Client: I have an antibody Fv and its target, a DUF6388 family protein from Delftia, possibly just one domain of it. How does the starting design sit?

Target: MTKTLLSKEQCDLGYQRFLEHDQQARARVDSMTEQTAVALGMSLDEVRRIETYRAFSDRASTLGVDQFEYLLEFAVPDAEERRKIQQAQKDATSEALGL

Starting design: VH: EVQLQESGPSLVKPSQTLSLTCSVTGDSISFLFDSWIRKFPGNKLEYMGYIFGSGRTYYHPSLKSRISITRDTSKNQYYLQLNSVTTEDTATYYCASGDGEVWGAGTTVTVSS VL: DIVLTQSPATLSVTPGDSVSLSCRASQSVDDYLHWYQQKSHESPRLLIKYASTLESGIPSRFSGSGSGTDFTLSINSVETEDFGMYFCQQDYKQLVTFGGGTKLEIK

The two are predicted to dock like this:
């Protein structure tokens, strides 16, 4: 159960909204430059995407919150839809474990 | 534009439960952190806890055994319950949202016999 | 717990003076440090977020600086409406904390 039930588009939007919300995280990502990307043999977009994932993971860890639940707050603004997705994730986990 | 308003009793007796309501009106900025904060006599602020949009809560460790924060999204309200109050719980209670961008006006609660 | 220590506890000034208020954290909070103003009989008002970002609608005479453990709120040319309490607050970790406050009062 390593894959979330969020679509790629929902995840991408969630990370974008996280960066709009957390100015420290946005500054960290923006500090990635073309020189950094060239040194790593990557595009600037790839470097910034990886740094976004790192910034998000680090923030969830310092807040002591589950990464999926934290991403869900940004990816799905509607509280009722969030609850449905959380329940579906729980059900999928229970099914996999034979519970 | 989002507005927050606290409501509940202004006087509570020791050992009783303090129950407060925060009513949210207008456009929502965020349900990421819906929180309760109190200000003691002497101008000290205490962040009591918060509730995420998912319903997960965090409470100040000193309050963990007697605090509950809950939400009713259909009413755009969230709630504070503080059990077994003492005179040391006398404070002005605020609800806040949007990472501290929006605060209620505050409600003063006195715990006294 | 991350302890925020504000100094001075009280600062007495004449309108027109420029002042600096200190907030020191017991451990690094990166830039997750915010400043609030609270006047008598009002709720707290967010002034500065993320150490140095001025909140919309706040006069430009307010500014913030610092990162990590040492933070400063500066008021250039204090006006009569600026008197009141000032609090720093961190939300770096799950346990959100406030500083003890600085009272800005008329001399």
């Amino acid at each position: 159960m390593t894959k979330t039930l969020l679509s790629k588009e929902q995840c991408d939007l969630g990370y974008q909204r996280f960066l709009e919300h957390d100015q420290q995280a946005r500054a960290r990502v923006d500090s990635m430059t073309e020189q950094t990307a060239v040194a790593l043999g990557m595009s600037l977009d790839e470097v910034r995407r990886i740094e976004t994932y790192r910034a998000f993971s680090d923030r969830a860890s310092t807040l002591g919150v589950d990464q999926f639940e934290y991403l869900l707050e940004f990816a799905v603004p509607d509280a009722e839809e969030r609850r449905k997705i959380q329940q579906a994730q729980k059900d999928a986990t229970s099914e996999a474990l034979g519970l | 534009e989002v507005q927050l308003q606290e409501s509940g009793p202004s006087l509570v007796k020791p050992s009783q439960t303090l129950s407060l309501t925060c009513s949210v009106t207008g456009d929502s900025i965020s349900f990421l952190f819906d929180s309760w904060i109190r200000k003691f006599p002497g101008n000290k602020l205490e962040y009591m806890g918060y509730i995420f949009g998912s319903g997960r809560t965090y409470y100040h460790p000193s309050l963990k055994s007697r605090i509950s924060i809950t939400r009713d999204t259909s009413k755009n309200q969230y709630y504070l319950q503080l059990n077994s109050v003492t005179t040391e719980d006398t404070a002005t209670y605020y609800c806040a949202s949007g990472d501290g961008e929006v605060w209620g006006a505050g409600t003063t609660v006195t715990v006294s016999s | 717990d991350i302890v925020l220590t504000q100094s001075p506890a009280t600062l007495s000034v004449t309108p027109g003076d420029s002042v600096s208020l200190s907030c020191r954290a017991s451990q690094s909070v990166d830039d997750y440090l915010h400043w609030y103003q609270q006047k008598s009989h009002e709720s707290p008002r967010l002034l500065i977020k993320y150490a140095s970002t001025l909140e919309s609608g706040i006069p430009s005479r307010f500014s913030g600086s610092g990162s990590g453990t040492d933070f400063t709120l500066s008021i250039n040319s204090v006006e009569t409406e600026d008197f009141g309490m000032y609090f720093c607050q961190q939300d770096y970790k799950q346990l959100v904390t406030f500083g003890g406050g600085t009272k800005l009062e008329i001399k």

Consultant: All structures and binding effects here are computed, not measured. Numbering is sequential along each chain, with H: for heavy, L: for light and no prefix for the target.

The heavy chain covers a mostly helical patch. H:L32 rests against H21, E73 and F74, the CDR-H2 backbone hydrogen-bonds to E73 and R82, and H:R56 pairs with E69. The light chain meets H21 through Q24, while its CDR-L3 reaches R59 and L63.

Client: What does H:G53Y/L:Q94N do?

Consultant: The backbone of H:G53 bonds to E73 and R82, and L:Q94 lies against L63, bonding to its backbone. This variant ranks far lower, with no reliable binding arrangement. Tyrosine may crowd a close backbone approach, or asparagine may fall short of L63, but the effects can't be separated.

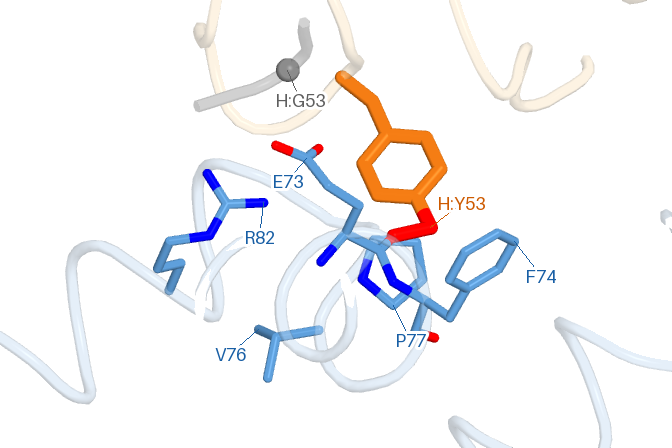
H:G53Y near E73 and R82, with the old side chain gray, the new one orange and target residues blue. In every panel, a dashed line is a polar contact in that particular model; the discussion ignores those that don't recur across predictions.

Client: And H:I29D/L:D91N?

Consultant: H:I29 has no lasting contact, and L:D91 bonds to R59 through its backbone. Predicted affinity rises, making this the current lead. H:D29 stays off the target and L:N91 keeps the same bond, so the contacts don't explain the gain or show which swap matters.

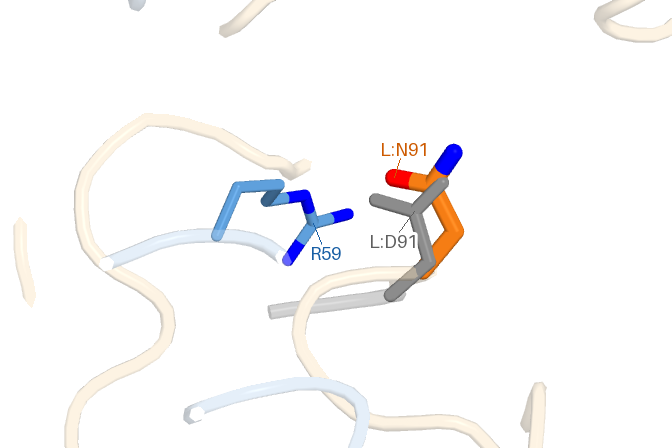
L:D91N beside R59.

Client: What about H:R56E?

Consultant: That arginine in CDR-H2 forms the salt bridge with E69. The swap is predicted to destabilize the complex severely, and the Fv finds no dependable position. Reversing the charge probably turns attraction into repulsion.

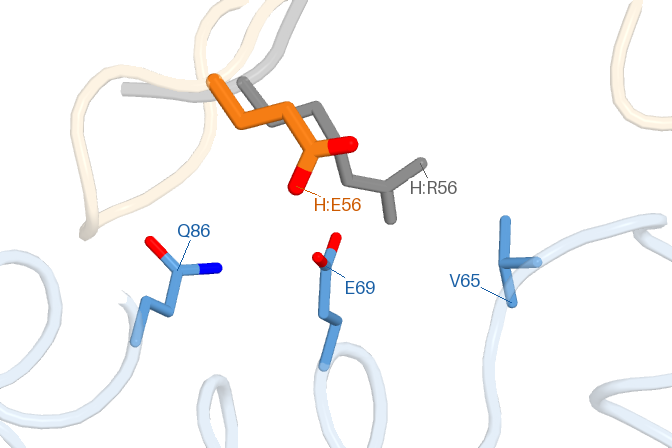
H:R56E with V65, E69 and Q86.

Client: How does H:F52I fare?

Consultant: In the current lead, this CDR-H2 ring lies against Y70 and E73. Isoleucine is predicted to be tolerated, ranking about the same, and the lead stays. It touches only E73, and H:S54 loses its bonds to that residue. H:F33 picks up Y70, which may compensate.

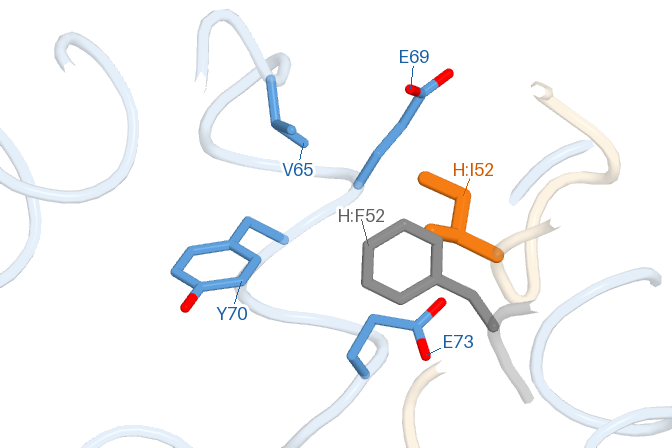
H:F52I among V65, E69, Y70 and E73.

Client: What happens with L:Y50S?

Consultant: This CDR-L2 tyrosine bonds to the H21 backbone and covers D22, Q23 and Q24. Predicted affinity falls sharply, and no convincing complex emerges. Serine keeps a hydroxyl but probably lacks the reach and broad surface to span that stretch.

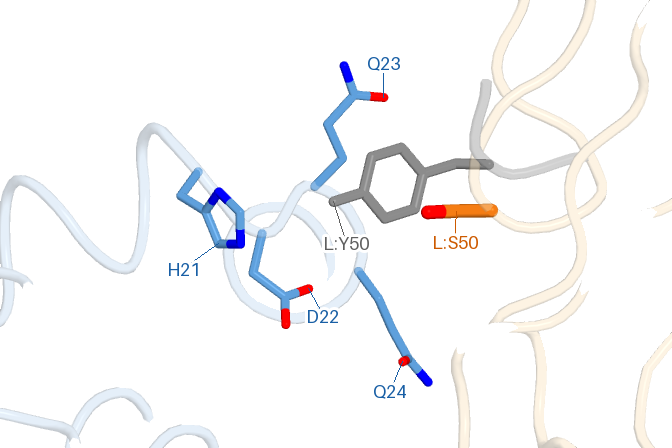
L:Y50S alongside H21 through Q24.

Client: And L:Y32K?

Consultant: L:Y32, in CDR-L1, bonds to D22 and nestles against D22, Q24 and R59. Lysine is predicted to be very damaging, leaving the binding geometry uncertain. It could in principle pair with D22, but losing the flat ring probably costs more, and R59 may repel it.

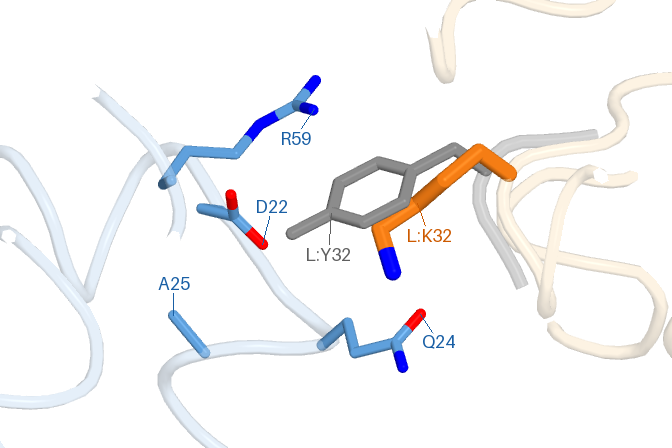
L:Y32K with D22, Q24 and R59.

Client: What about L:D30Y/L:T53N?

Consultant: L:D30 only grazes Q24, while L:T53 touches and hydrogen-bonds to Q23. Predicted affinity is essentially unchanged, so neither is kept. Tyrosine also just grazes Q24, and asparagine preserves the Q23 contacts, suggesting either small polar residue can serve there. H:F52 loses Y70 and H:S54 loses a bond to E73, at no evident cost.

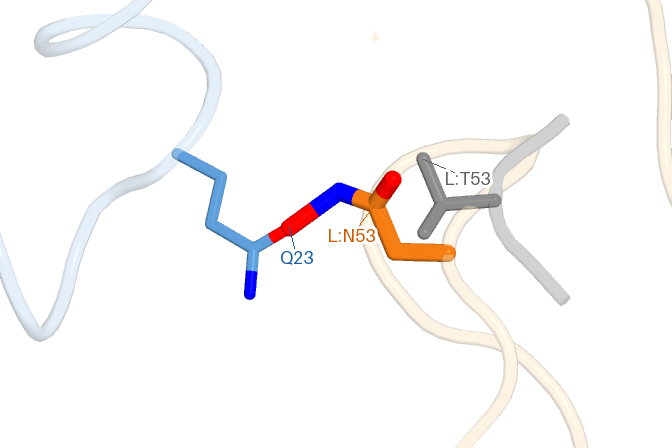
L:T53N next to Q23.

Client: How does L:Y32R compare?

Consultant: It replaces the same tyrosine among D22, Q24 and R59, and it ranks far below the current lead, without a trustworthy placement. Arginine has a flat, hydrogen-bonding tip, but it is flexible and positive, and apparently no substitute for a neutral ring beside R59.

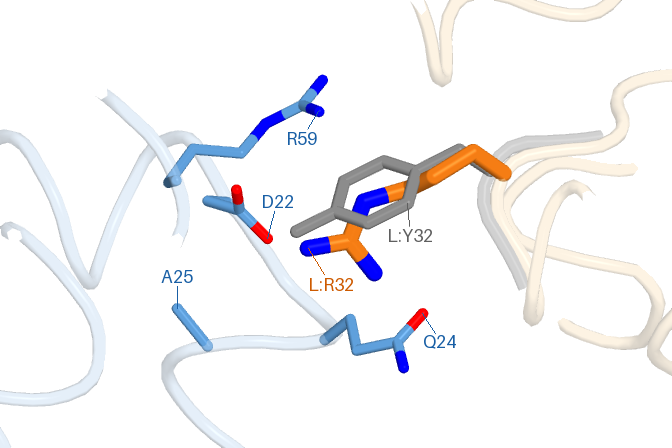
L:Y32R with D22, Q24 and R59.

Client: What does H:F31V do?

Consultant: H:F31 in CDR-H1 makes no consistent target contact at this stage. Predicted affinity is lower with valine, which makes none either. H:R71 now sits near the like-charged R83, so the ring may help position nearby loops, though direct contacts offer no explanation.

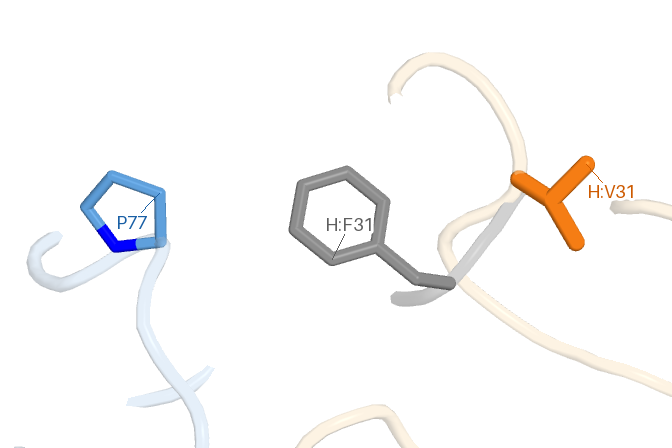
H:F31V with P77.

Client: And H:S54A/L:K93E?

Consultant: H:S54 bonds to E73 through both backbone and hydroxyl, and L:K93 brushes T62 and L63. The pair is predicted to be advantageous and becomes the current lead.

The H:A54 backbone bonds to E69 instead, H:F52 gains E69, H:F33 meets V65 and L:D30 settles against Q24. A few contacts go, including the H:G53 bond to E73. Removing the hydroxyl may let CDR-H2 reseat, and L:E93, lightly touching R59, may suit that positive neighbor better than lysine does. Neither swap can take sole credit.

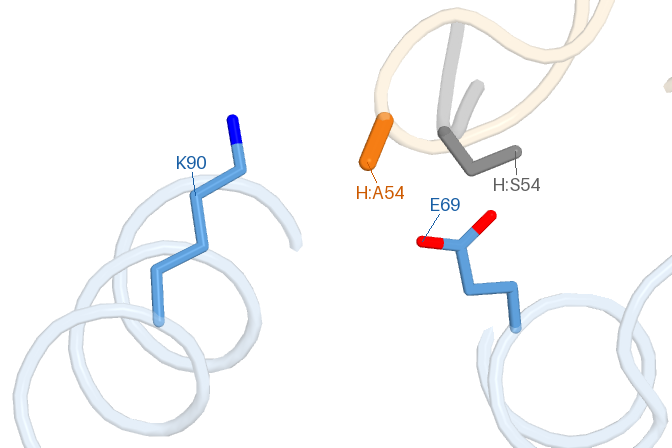
H:S54A with E69 and K90.

Client: What about H:L32W/H:G53N?

Consultant: H:L32 sits against H21, E73 and F74, while H:G53 now only skims E69 and Q86. This variant ranks much lower. Tryptophan holds no stable contact, and although H:N53 bonds to E73 and R82, H:F52 and H:A54 lose E69 and H:F33 loses V65. Either larger residue could be displacing the heavy-chain loops, and new hydrogen bonds don't seem to make up for it.

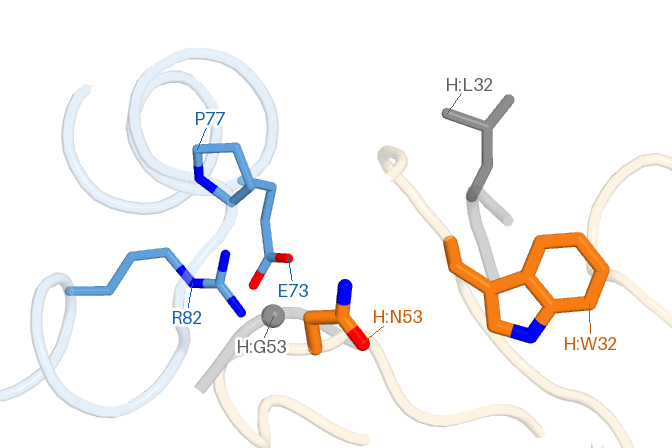
H:L32W/H:G53N with E73, P77 and R82.

Client: How does H:S30E/H:F31A fare?

Consultant: H:S30 bonds to the backbones of E73 and P77, and H:F31 lightly touches E73 and R82. The variant ranks about level, leaving the lead in place. Glutamate makes no lasting contact and alanine keeps the light touch, so those bonds look dispensable. Since alanine is tolerated in this setting, the earlier valine result may reflect its branched shape or its different surroundings more than a need for the ring.

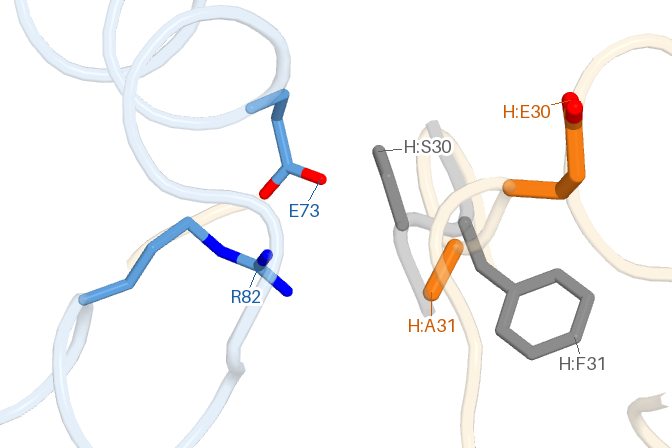
H:S30E/H:F31A near E73 and R82.

Client: And H:F52Y/H:A54D?

Consultant: H:F52 contacts V65, E69, Y70 and E73, and the H:A54 backbone bonds to E69. Predicted affinity drops steeply, with no credible docking. Aspartate would bring negative charge close to E69, and the added tyrosine hydroxyl may not fit.

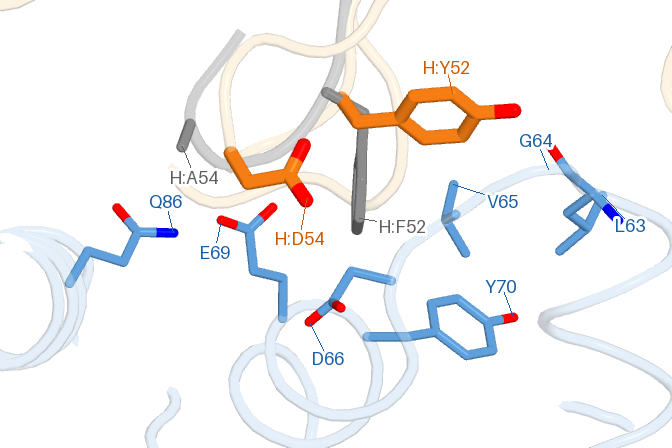
H:F52Y/H:A54D with V65, D66, E69 and Y70.

Client: What happens with H:S30T/H:A54D?

Consultant: These replace the serine bonded to E73 and P77 and the alanine bonded to E69. Again the variant ranks far lower and has no settled placement. The shared aspartate is the likelier cause, given its acidic neighbors, though it never appears alone.

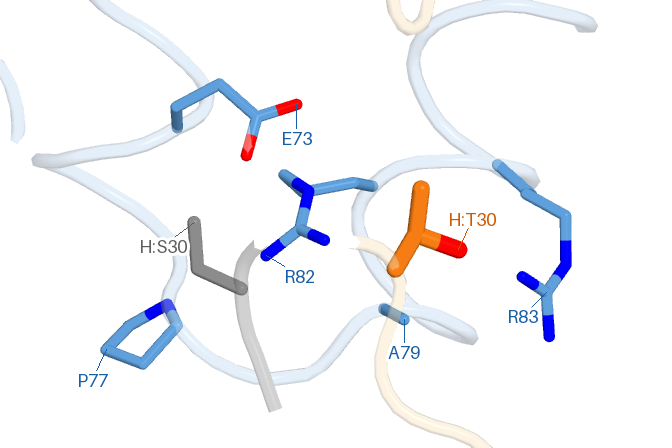
H:S30T with E73, P77 and R82.

Client: What about H:G53L/L:Y32S?

Consultant: The glycine skims E69 and Q86, and the tyrosine holds D22, Q24 and R59. Together the swaps are predicted to be highly damaging, and no clear binding mode remains. Losing the ring could suffice, as the lysine and arginine variants suggest, but leucine may also crowd CDR-H2.

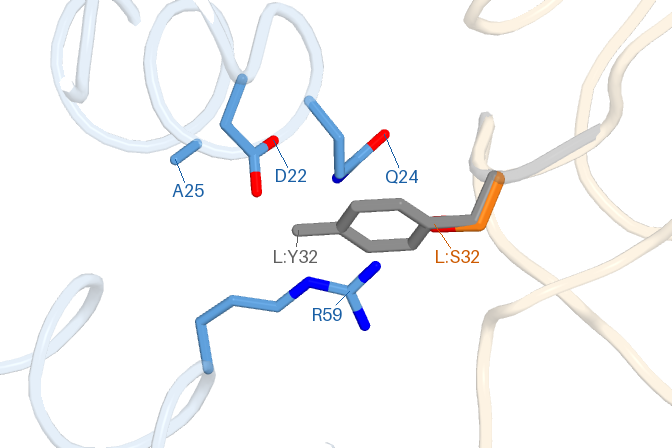
L:Y32S with D22, Q24 and R59.

Client: And L:D31S?

Consultant: This CDR-L1 aspartate rests against Q24 and bonds to it through the backbone. Serine is predicted to stabilize the complex greatly and gives the current lead. It keeps the backbone bond and adds a side-chain bond to Q24. Across the interface, H:D29 gains A79, H:S30 bonds to R82 and H:F31 settles on E73. A small neutral hydroxyl probably suits Q24 better, and shedding a charge in the vicinity of D22 may help.

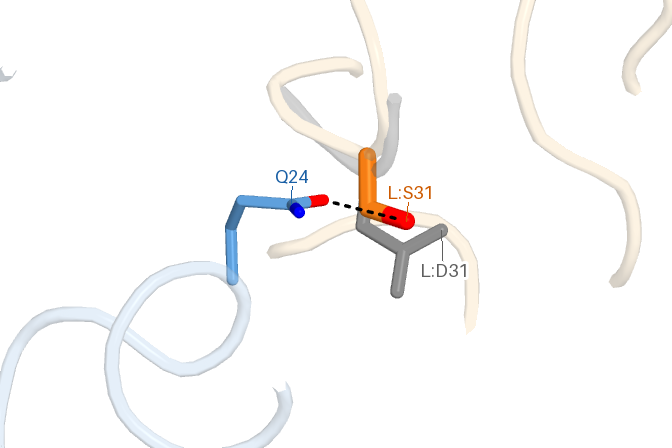
L:D31S beside Q24.

Client: How does H:A54S/L:Y50S fare?

Consultant: H:A54 bonds to E69 and touches Q86, while L:Y50 bonds to the H21 backbone and covers H21 through Q23. Predicted affinity is much lower. H:S54 returns to E73, L:S50 keeps only Q23, and the new CDR-H1 contacts disappear. The tyrosine loss is the stronger suspect, since it is predicted to be very damaging by itself.

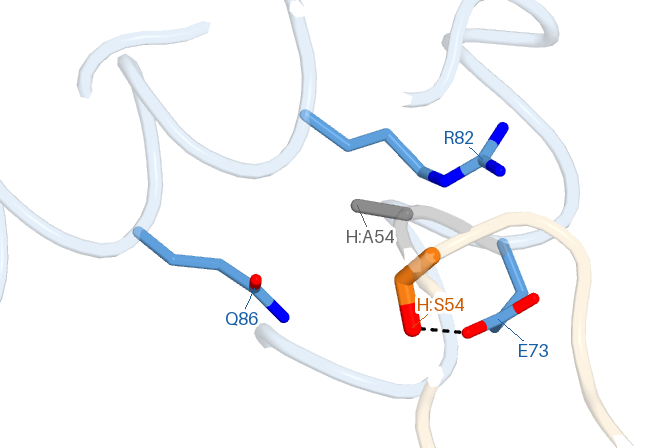
H:A54S with E73, R82 and Q86.

Client: What does L:Y50N/L:Q94W do?

Consultant: It replaces that tyrosine on H21 through Q23 and the glutamine that holds L63. The variant ranks far lower. Asparagine hardly reaches H21 and Q23, while tryptophan still touches L63 and forms a backbone bond with T62. H:Y50 and H:Y58 gain bonds to L63 and G64, but H:R56 loses its salt bridge with E69. The Fv seems to shift away from two anchors, and either swap could contribute.

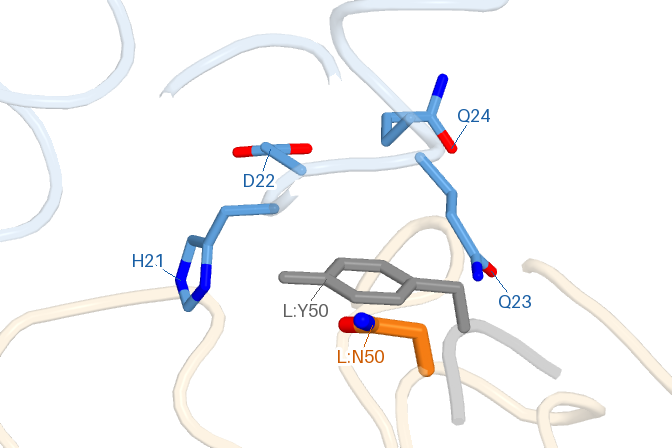
L:Y50N alongside H21 through Q24.

Client: Which design comes out best overall?

Consultant: The one carrying H:I29D/H:S54A/L:D31S/L:D91N/L:K93E. It ranks far higher than the start, with a confidently modelled interface.

Final design: VH: EVQLQESGPSLVKPSQTLSLTCSVTGDSDSFLFDSWIRKFPGNKLEYMGYIFGAGRTYYHPSLKSRISITRDTSKNQYYLQLNSVTTEDTATYYCASGDGEVWGAGTTVTVSS VL: DIVLTQSPATLSVTPGDSVSLSCRASQSVDSYLHWYQQKSHESPRLLIKYASTLESGIPSRFSGSGSGTDFTLSINSVETEDFGMYFCQQNYEQLVTFGGGTKLEIK

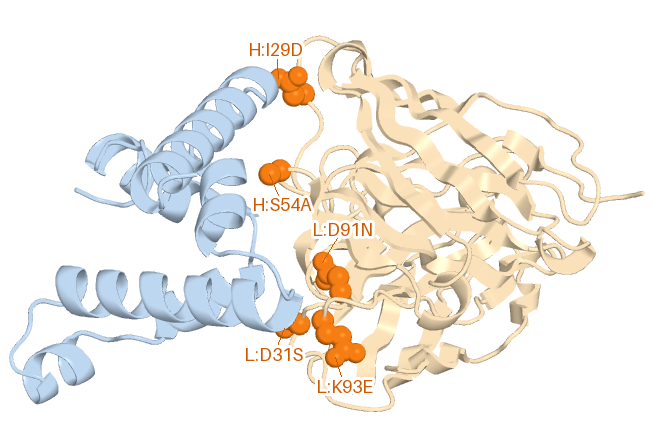
The final complex, with the target pale blue, the binder pale orange and side chains that differ from the start as orange spheres.

Client: So what does this target want from a binder?

Consultant: The predictions favor tyrosines at L:32 and L:50 to cover H21 through Q24 and R59, a small neutral serine at L:31 for Q24, and arginine at H:56 opposite E69. Those have the clearest support from single swaps. H:52 accepts phenylalanine or isoleucine against the helix carrying E73, and L:53 appears to take either threonine or asparagine for Q23.

On evidence from paired swaps, they also favor keeping leucine at H:32, glycine at H:53, alanine at H:54 and glutamine at L:94. They argue against acidic side chains at H:54 or H:56, added bulk at H:32 or H:53, and trading either light-chain tyrosine anchor for a small polar residue, or L:Y32 for a positive one.